# Substitutions in a nanobody against a Streptococcus uberis thioredoxin family protein

Target, a thioredoxin family protein from Streptococcus uberis: MTQKKIKELISQNNNNIIYIGRRSCPYCQQFITTLEPSILKTQAKIYYLNTEEKDKELFDFADKYQIKEIPQLLVFRENEIVEKYDRSTNQEGLIDFLKKYN

Starting nanobody, numbered sequentially along the chain: QVQLVESGGGLVQAGGSLTLSCVASGRSISDYTMGWFRQAPGKEREFVAAILVLSGITNYADSVKGRFTISRDDAKNTVYLQMNSLKPEETAVYYCAAKGISSLRGGIDGFEYWGQGTQVTVSS

The two are predicted to dock like this:
């Protein structure tokens, strides 16, 4: 997903769920085994910000929103983080989070 | 834009087996949820199987669970559908389909790219 598309999505006056991660990250690999089936169950629409190739725009985005670790599942509205998914919950907690913002 | 070409269809007797292939070009299948759909004459297109883009978890229609297997080979840019214990009612045109990674959509909706299909005929 391009930085132009991210800026468009996060500025909207509706909630957008963004998954931030990369395939080479072991924690992301583990989280995906819960996330993708939960998306299937809820029919949620989630946008993927792939961090595999780091550039200045990705770094500036991460710095602006104080994103220091991955994976992250964040809800954005009007250029602000509305909620950050708490990964200490189980799959039912993830499903509830997706339904809340779907 | 990804282009999809199915092959491996044909005539098979009930109880038989068939393997369908879907070769992709233009883009890597590693960036797509890949799926198989089918359409029998006079009926709506129906979901058969999918393999999810990030996890590789497979999802099947209830009518084919335990008999069909979807798999992918990223090096060959190819998706397969192994069909065992085929029934006459599975006679249909089988379509390969792809759904992009940048919008992780739940369910069987949102498939954007489609092949031309391959005919499977199961005789009784």
């Amino acid at each position: 997903m391009t930085q132009k598309k991210i800026k468009e999505l996060i500025s909207q006056n509706n909630n957008n769920i963004i998954y931030i991660g990369r395939r080479s990250c072991p924690y992301c690999q583990q989280f995906i085994t819960t996330l993708e089936p939960s998306i299937l169950k809820t029919q949620a629409k989630i946008y993927y910000l792939n961090t595999e190739e780091k550039d200045k725009e990705l770094f500036d985005f991460a710095d602006k929103y104080q994103i220091k670790e991955i994976p992250q599942l964040l809800v954005f509205r009007e250029n602000e983080i509305v909620e950050k998914y708490d990964r200490s919950t189980n799959q039912e907690g993830l499903i509830d989070f997706l339904k809340k913002y779907n | 834009q990804v282009q999809l070409v199915e092959s491996g269809g044909g005539l098979v007797q009930a109880g038989g087996s068939l393997t369908l292939s879907c070769v992709a070009s233009g883009r890597s299948i590693s960036d797509y949820t890949m799926g198989w759909f089918r359409q029998a004459p006079g009926k709506e297109r129906e979901f058969v199987a999918a393999i999810l883009v990030l996890s590789g978890i497979t999802n099947y229609a209830d009518s084919v669970k335990g008999r069909f297997t979807i798999s992918r080979d990223d090096a060959k840019n190819t998706v397969y559908l192994q069909m065992n214990s085929l029934k006459p009612e599975e006679t249909a045109v089988y379509y390969c389909a792809a759904k992009g990674i940048s919008s992780l959509r739940g369910g069987i909706d949102g498939f954007e790219y489609w092949g031309q299909g391959t005919q499977v005929t199961v005789s009784s």

Every structure and effect on binding here comes from computation, not experiment.

## Step 1

All told, the L54→N + N59→F + G106→A variant is predicted to bind much more weakly than the starting design, and is dropped. Originally, L54 in CDR2 packs against target Y19, I32 and E36, N59 meets target L40, and G106 in CDR3 makes a backbone hydrogen bond with target A44. The variant has no reliable pose. A polar asparagine may suit the largely hydrophobic site around L54 poorly.

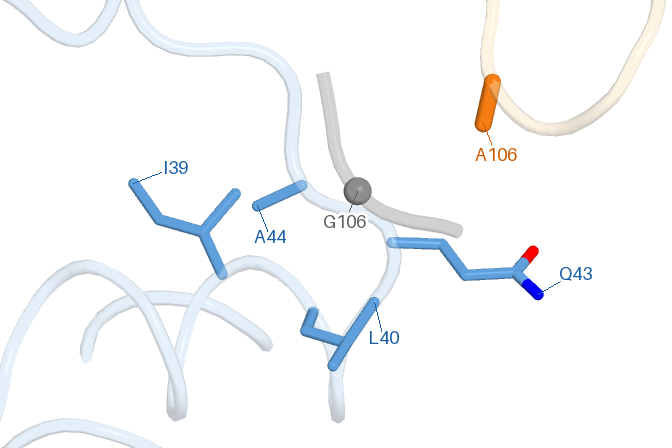
G106→A, overlaid on the earlier pose near target I39, L40, Q43 and A44, with the old side chain gray, the new one orange and target residues blue. Throughout, dashed lines are the polar contacts of just the one model drawn; the discussion ignores those that don't recur across predictions.

## Step 2

Evaluating S55→R + I101→E + G107→F gives far weaker predicted binding, so the starting design stays. S55 hydrogen-bonds to target E36 through both backbone and side chain, I101 rests on target Y48, and G107 grazes target L40 and Q43. The variant cannot be placed with confidence. Arginine could in principle pair with E36, but may not fit where serine does.

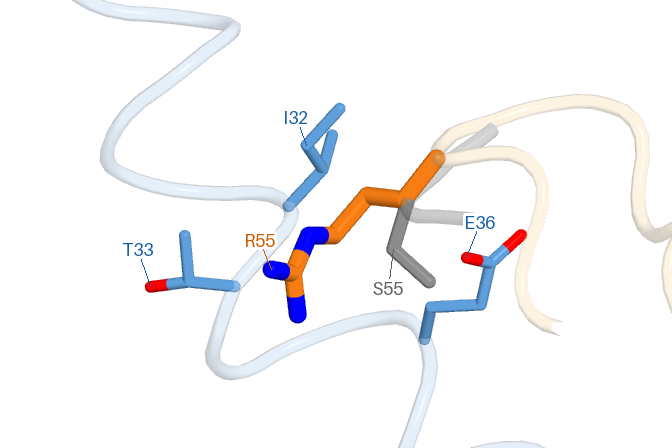
S55→R beside target I32, T33 and E36.

## Step 3

For S55→L + S103→G, the computed consequence is a large loss of affinity, and the pair is discarded. No dependable pose emerges. Leucine cannot supply serine's hydroxyl to target E36. Glycine may also loosen CDR3 at position 103, where serine lightly contacts target K45, I46 and Y47.

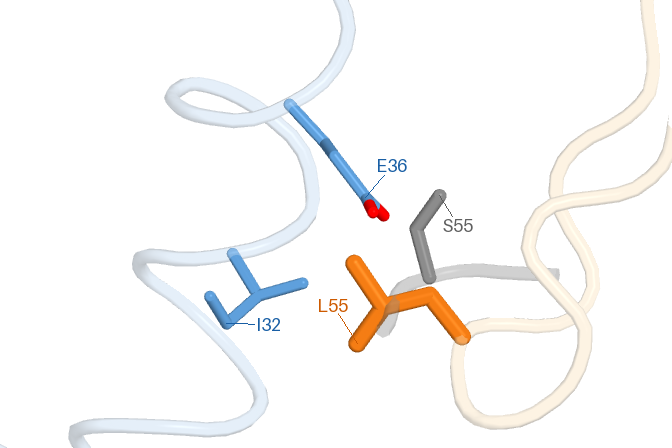
S55→L, overlaid on the earlier pose, with target I32 and E36.

## Step 4

Variant S55→A + S103→G is predicted to be strongly affinity-lowering and is set aside. The pose is again uncertain. Alanine is small, so bulk at 55 cannot be the whole explanation. The missing hydroxyl and the shared S103→G both remain suspects.

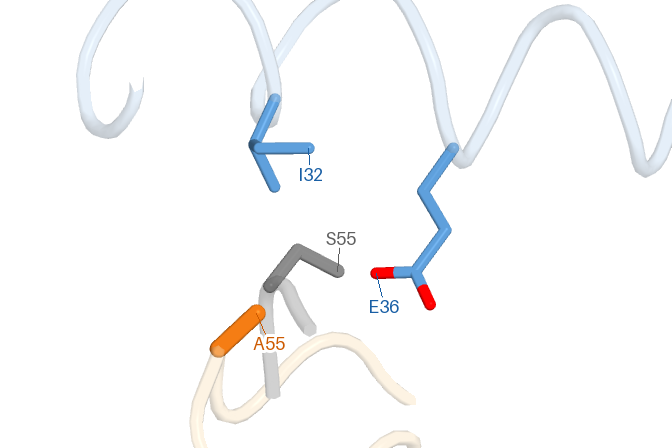
S55→A, overlaid on the earlier pose, with target I32 and E36.

## Step 5

Against the starting design, G100→D + R105→M wins on predicted affinity and becomes the best design so far. R105 in CDR3 packs on target K45, bringing two positive charges close. Methionine keeps the packing without the repulsion, a plausible source of the gain. Position 100 has no stable target contact either way, though aspartate could contribute indirectly.

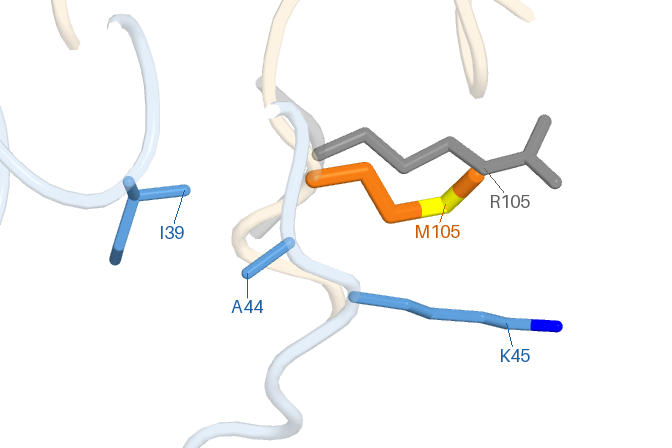
R105→M beside target I39, A44 and K45.

## Step 6

Overall, S103→L + I108→V is predicted to bind more strongly and is carried forward. S103 now rests on target Y47, whereas leucine covers both Y47 and K45, probably using the aromatic ring and the lysine's hydrocarbon stem. Binder L54 also gains packing on target Y48. Neither residue at 108 contacts the target consistently.

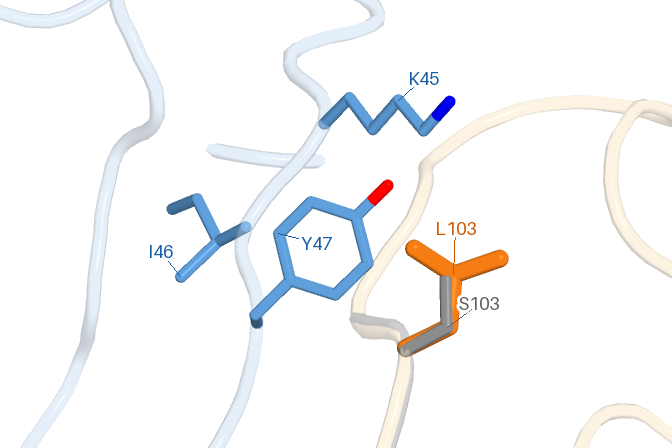
S103→L beside target K45, I46 and Y47.

## Step 7

Evaluated next, L54→H + L104→R + G107→S has much weaker computed binding than the best design so far, and is rejected. L54 packs on target Y19, I32, E36 and Y48, while L104 lies against target I39, I46 and Y48. The variant yields no trustworthy pose. Polar or charged groups probably suit these hydrophobic sites badly, and serine may add strain at 107.

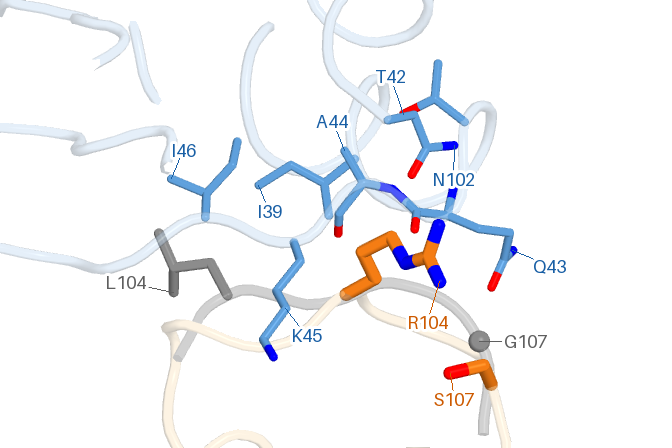
L104→R + G107→S, overlaid on the earlier pose, with target I39 and the stretch from T42 to I46.

## Step 8

With Y32→F + D109→N, the model shows essentially no difference in affinity, so the step 6 design stays. Binder position 32 in CDR1 has no lasting target contact with either ring. N109 only brushes target Q43, consistent with a peripheral role.

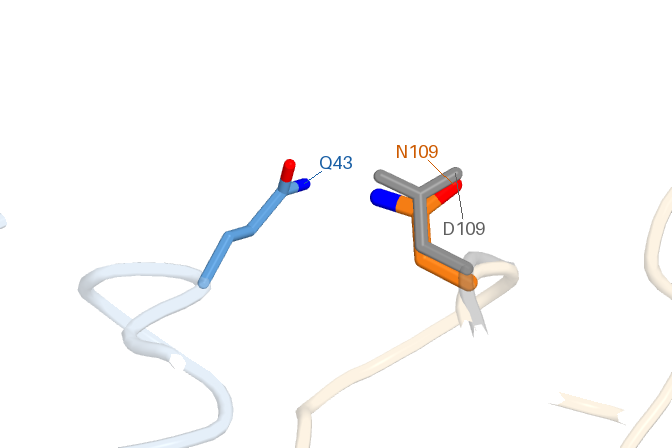
D109→N near target Q43.

## Step 9

The G56→S + S102→Y variant is modelled as sharply affinity-lowering and is not kept. Position 56 still just reaches target E36. Y102 retains the backbone hydrogen bond to target Y48 but exchanges packing on target M1 for T2 and Y48. Binder I101 loses target Y48, while L104 gains target Y19. These exchanges do not clearly explain so large a loss.

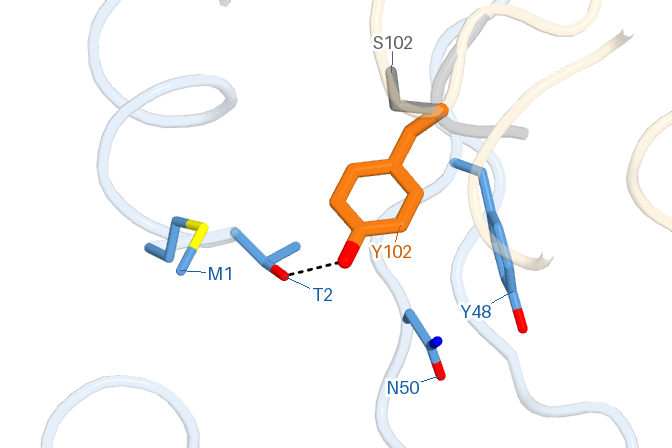
S102→Y among target M1, T2, Y48 and N50.

## Step 10

Against the best design so far, S28→T + N59→Y + I101→A loses on predicted affinity and is dropped. Position 28 has no steady contact, and Y59 packs on target L40 as asparagine does. Alanine at 101 gives up most of the contact with target Y48. That is the visible change, but it need not be the cause.

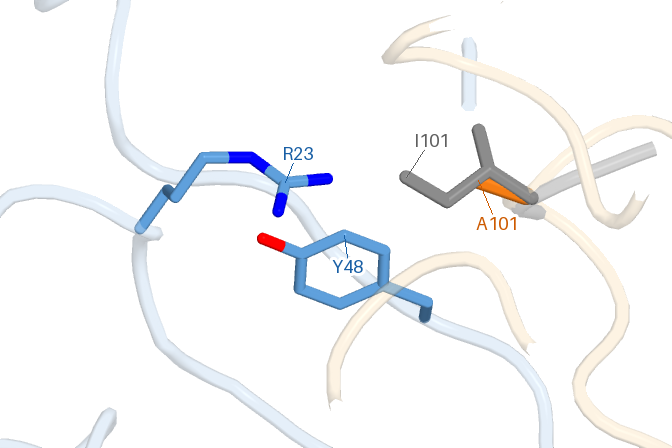
I101→A with target R23 and Y48.

## Step 11

Taken together, L104→I + G107→Q is predicted to bind far more weakly and is discarded. I104 keeps the backbone hydrogen bond to target I46 and packing on I39, but no longer packs on I46 or Y48. Isoleucine branches closer to the backbone, so shape may matter here as well as hydrophobicity. Q107 only skims target L40, and its share is unresolved.

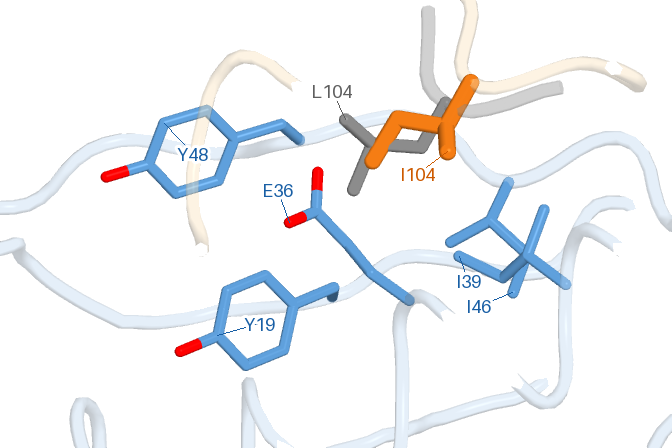
L104→I among target Y19, E36, I39, I46 and Y48.

## Step 12

Evaluating D100→R + M105→R gives weaker predicted binding, and the best design so far stands. M105 packs on target K45, whereas arginine makes only glancing contact with target I39, A44 and K45. R100 has no stable contact. As in step 5, added positive charge near this lysine looks unfavorable, though the two positions again change together.

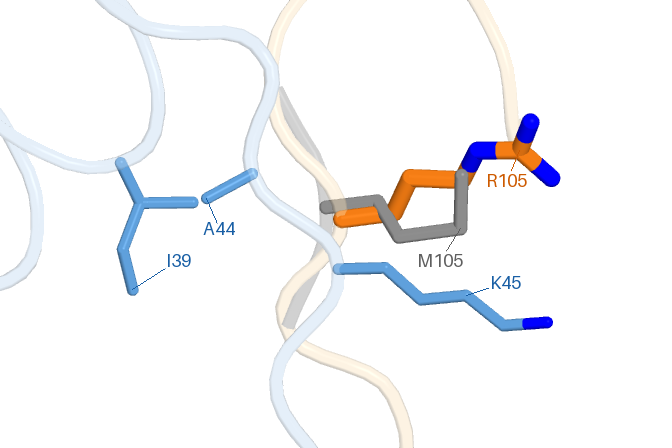
M105→R beside target I39, A44 and K45.

## Step 13

For S55→L + S102→T, the predicted consequence is a steep loss, and neither substitution is kept. No reliable pose is found. Leucine removes the hydroxyl that bonds to target E36. Threonine adds a branch where S102 rests on target M1 and pairs with the backbone of Y48. Unlike step 3, this loss occurs without glycine at 103, adding suspicion on position 55.

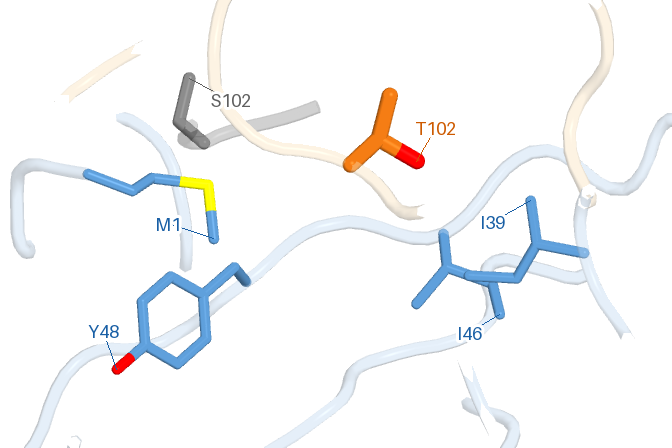
S102→T, overlaid on the earlier pose, with target M1, I39, I46 and Y48.

## Step 14

Variant I57→R + L103→G is computed to be strongly affinity-lowering and is rejected. R57 gives up isoleucine's packing on target P37, and G103 loses target K45 and Y47. The pose shifts: binder S102 loses its backbone bond to target Y48, N59 leaves target L40, and L104 leaves target I39. Framework R72 ends up near the like-charged target R23. Both hydrophobic side chains may help hold the orientation.

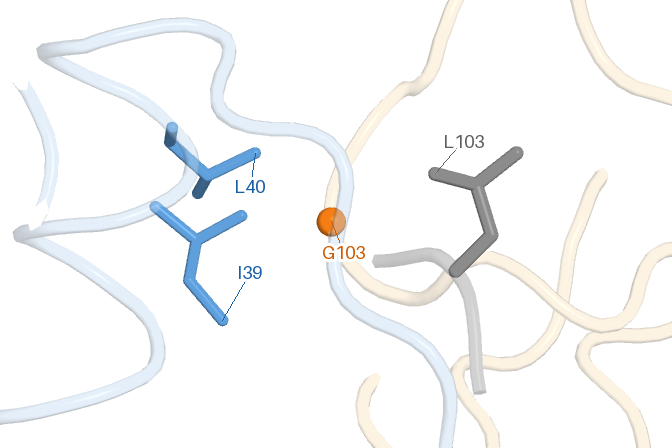
L103→G near target I39 and L40, with the old binder overlaid on the new pose.

## Step 15

Against the best design so far, D31→H + L54→T loses heavily on predicted affinity and is set aside. The pose is uncertain. D31 in CDR1, initially salt-bridged to target R23, hardly reaches it by now. The likelier cause is therefore threonine, shorter and more polar than the leucine spanning target Y19, I32 and Y48.

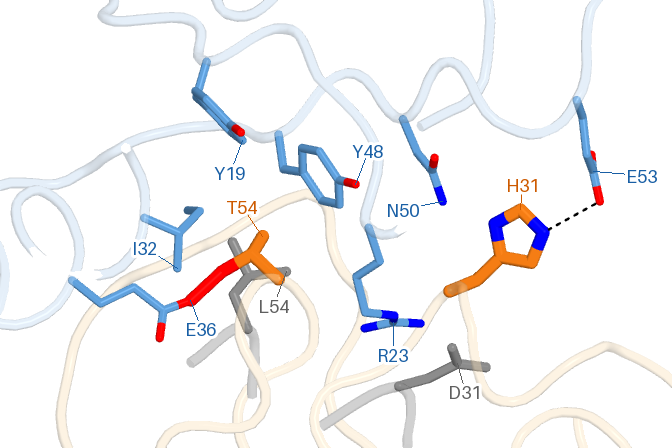
D31→H + L54→T with target Y19, R23, I32, E36 and Y48.

## Step 16

All told, S28→T + K99→R + I101→A is predicted to bind more strongly and becomes the best design so far. Positions 28 and 99 make no steady target contact, and A101 keeps little contact with target Y48, so the contacts do not explain the gain. This variant differs from step 10 only in carrying K99→R instead of N59→Y. Isoleucine at 101 is evidently dispensable in this setting.

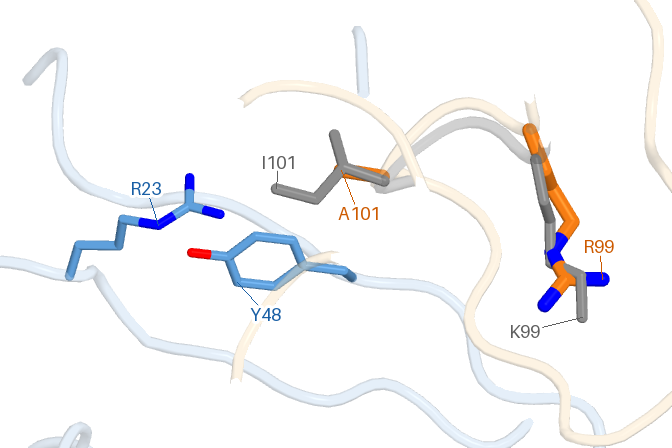
K99→R + I101→A with target R23 and Y48.

## Step 17

Evaluated next, L52→A + L54→I + I57→F has far weaker predicted binding and is dropped. A52 loses target L40 and only grazes E36. I54 keeps target I32 and Y48 but loses Y19 and E36, including the backbone hydrogen bond, and binder S55 stops packing on E36. F57 preserves contact with target P37 and L40. A looser CDR2 fit around E36 probably explains the loss.

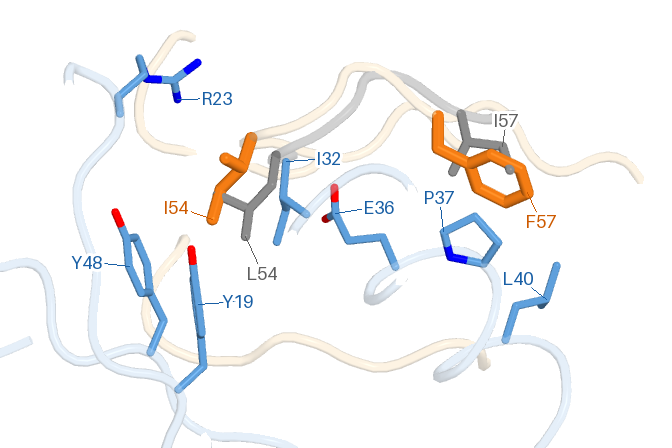
L54→I + I57→F with target Y19, I32, E36, P37, L40 and Y48.

## Step 18

With L52→M + N59→Y, the computed result is a gain in affinity, and both are kept. M52 packs on target E36 and L40 as leucine does, Y59 stays on L40, and binder I57 gains packing on E36. Flexible methionine and the larger ring may cover this helix more closely. N59→Y also appears in the loss at step 10, so it cannot be credited alone.

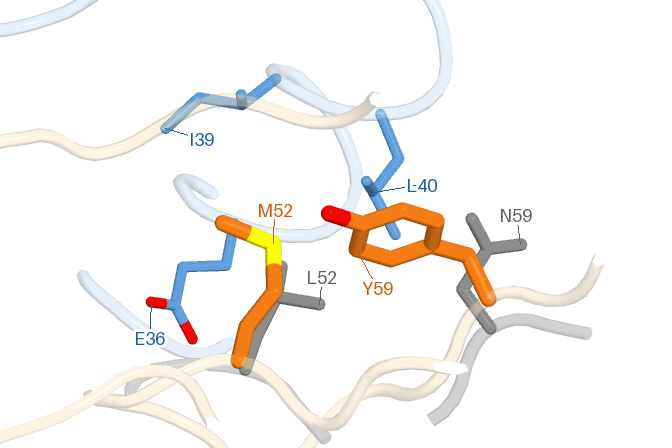
L52→M + N59→Y beside target E36, I39 and L40.

## The resulting design and what the target favors

The step 18 design is the best overall: QVQLVESGGGLVQAGGSLTLSCVASGRTISDYTMGWFRQAPGKEREFVAAIMVLSGITYYADSVKGRFTISRDDAKNTVYLQMNSLKPEETAVYYCAARDASLLMGGVDGFEYWGQGTQVTVSS

It carries S28→T + L52→M + N59→Y + K99→R + G100→D + I101→A + S103→L + R105→M + I108→V. Its interface is confidently modelled, and its predicted binding is far stronger than at the start.

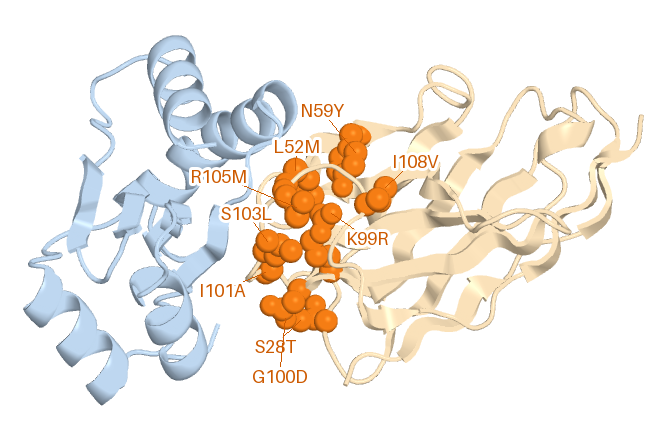
The final complex, with the target pale blue, the binder pale orange and side chains that differ from the start as orange spheres.

Substitutions always come in groups here, so single-position preferences are inferences. In CDR2, the predictions favor leucine at 54 against target Y19, I32 and Y48, and serine at 55 hydrogen-bonding to target E36. Every variant replacing either fares much worse. They also favor substantial, uncharged side chains at 52, 57 and 59 over target E36, P37 and L40. The backbones of binder S30 and V53 hydrogen-bond to target R23.

In CDR3, the predictions favor backbone pairing of S102 with target Y48 and of L104 with target I46. Leucine suits 104, against target I39, I46 and Y48, and also 103, over target K45 and Y47. Neutral methionine suits 105, beside target K45.

The modelled losses argue against polar or β-branched replacements for L54 and L104, enlarging S102, glycine at 103, replacing G107, and positive charge next to target K45.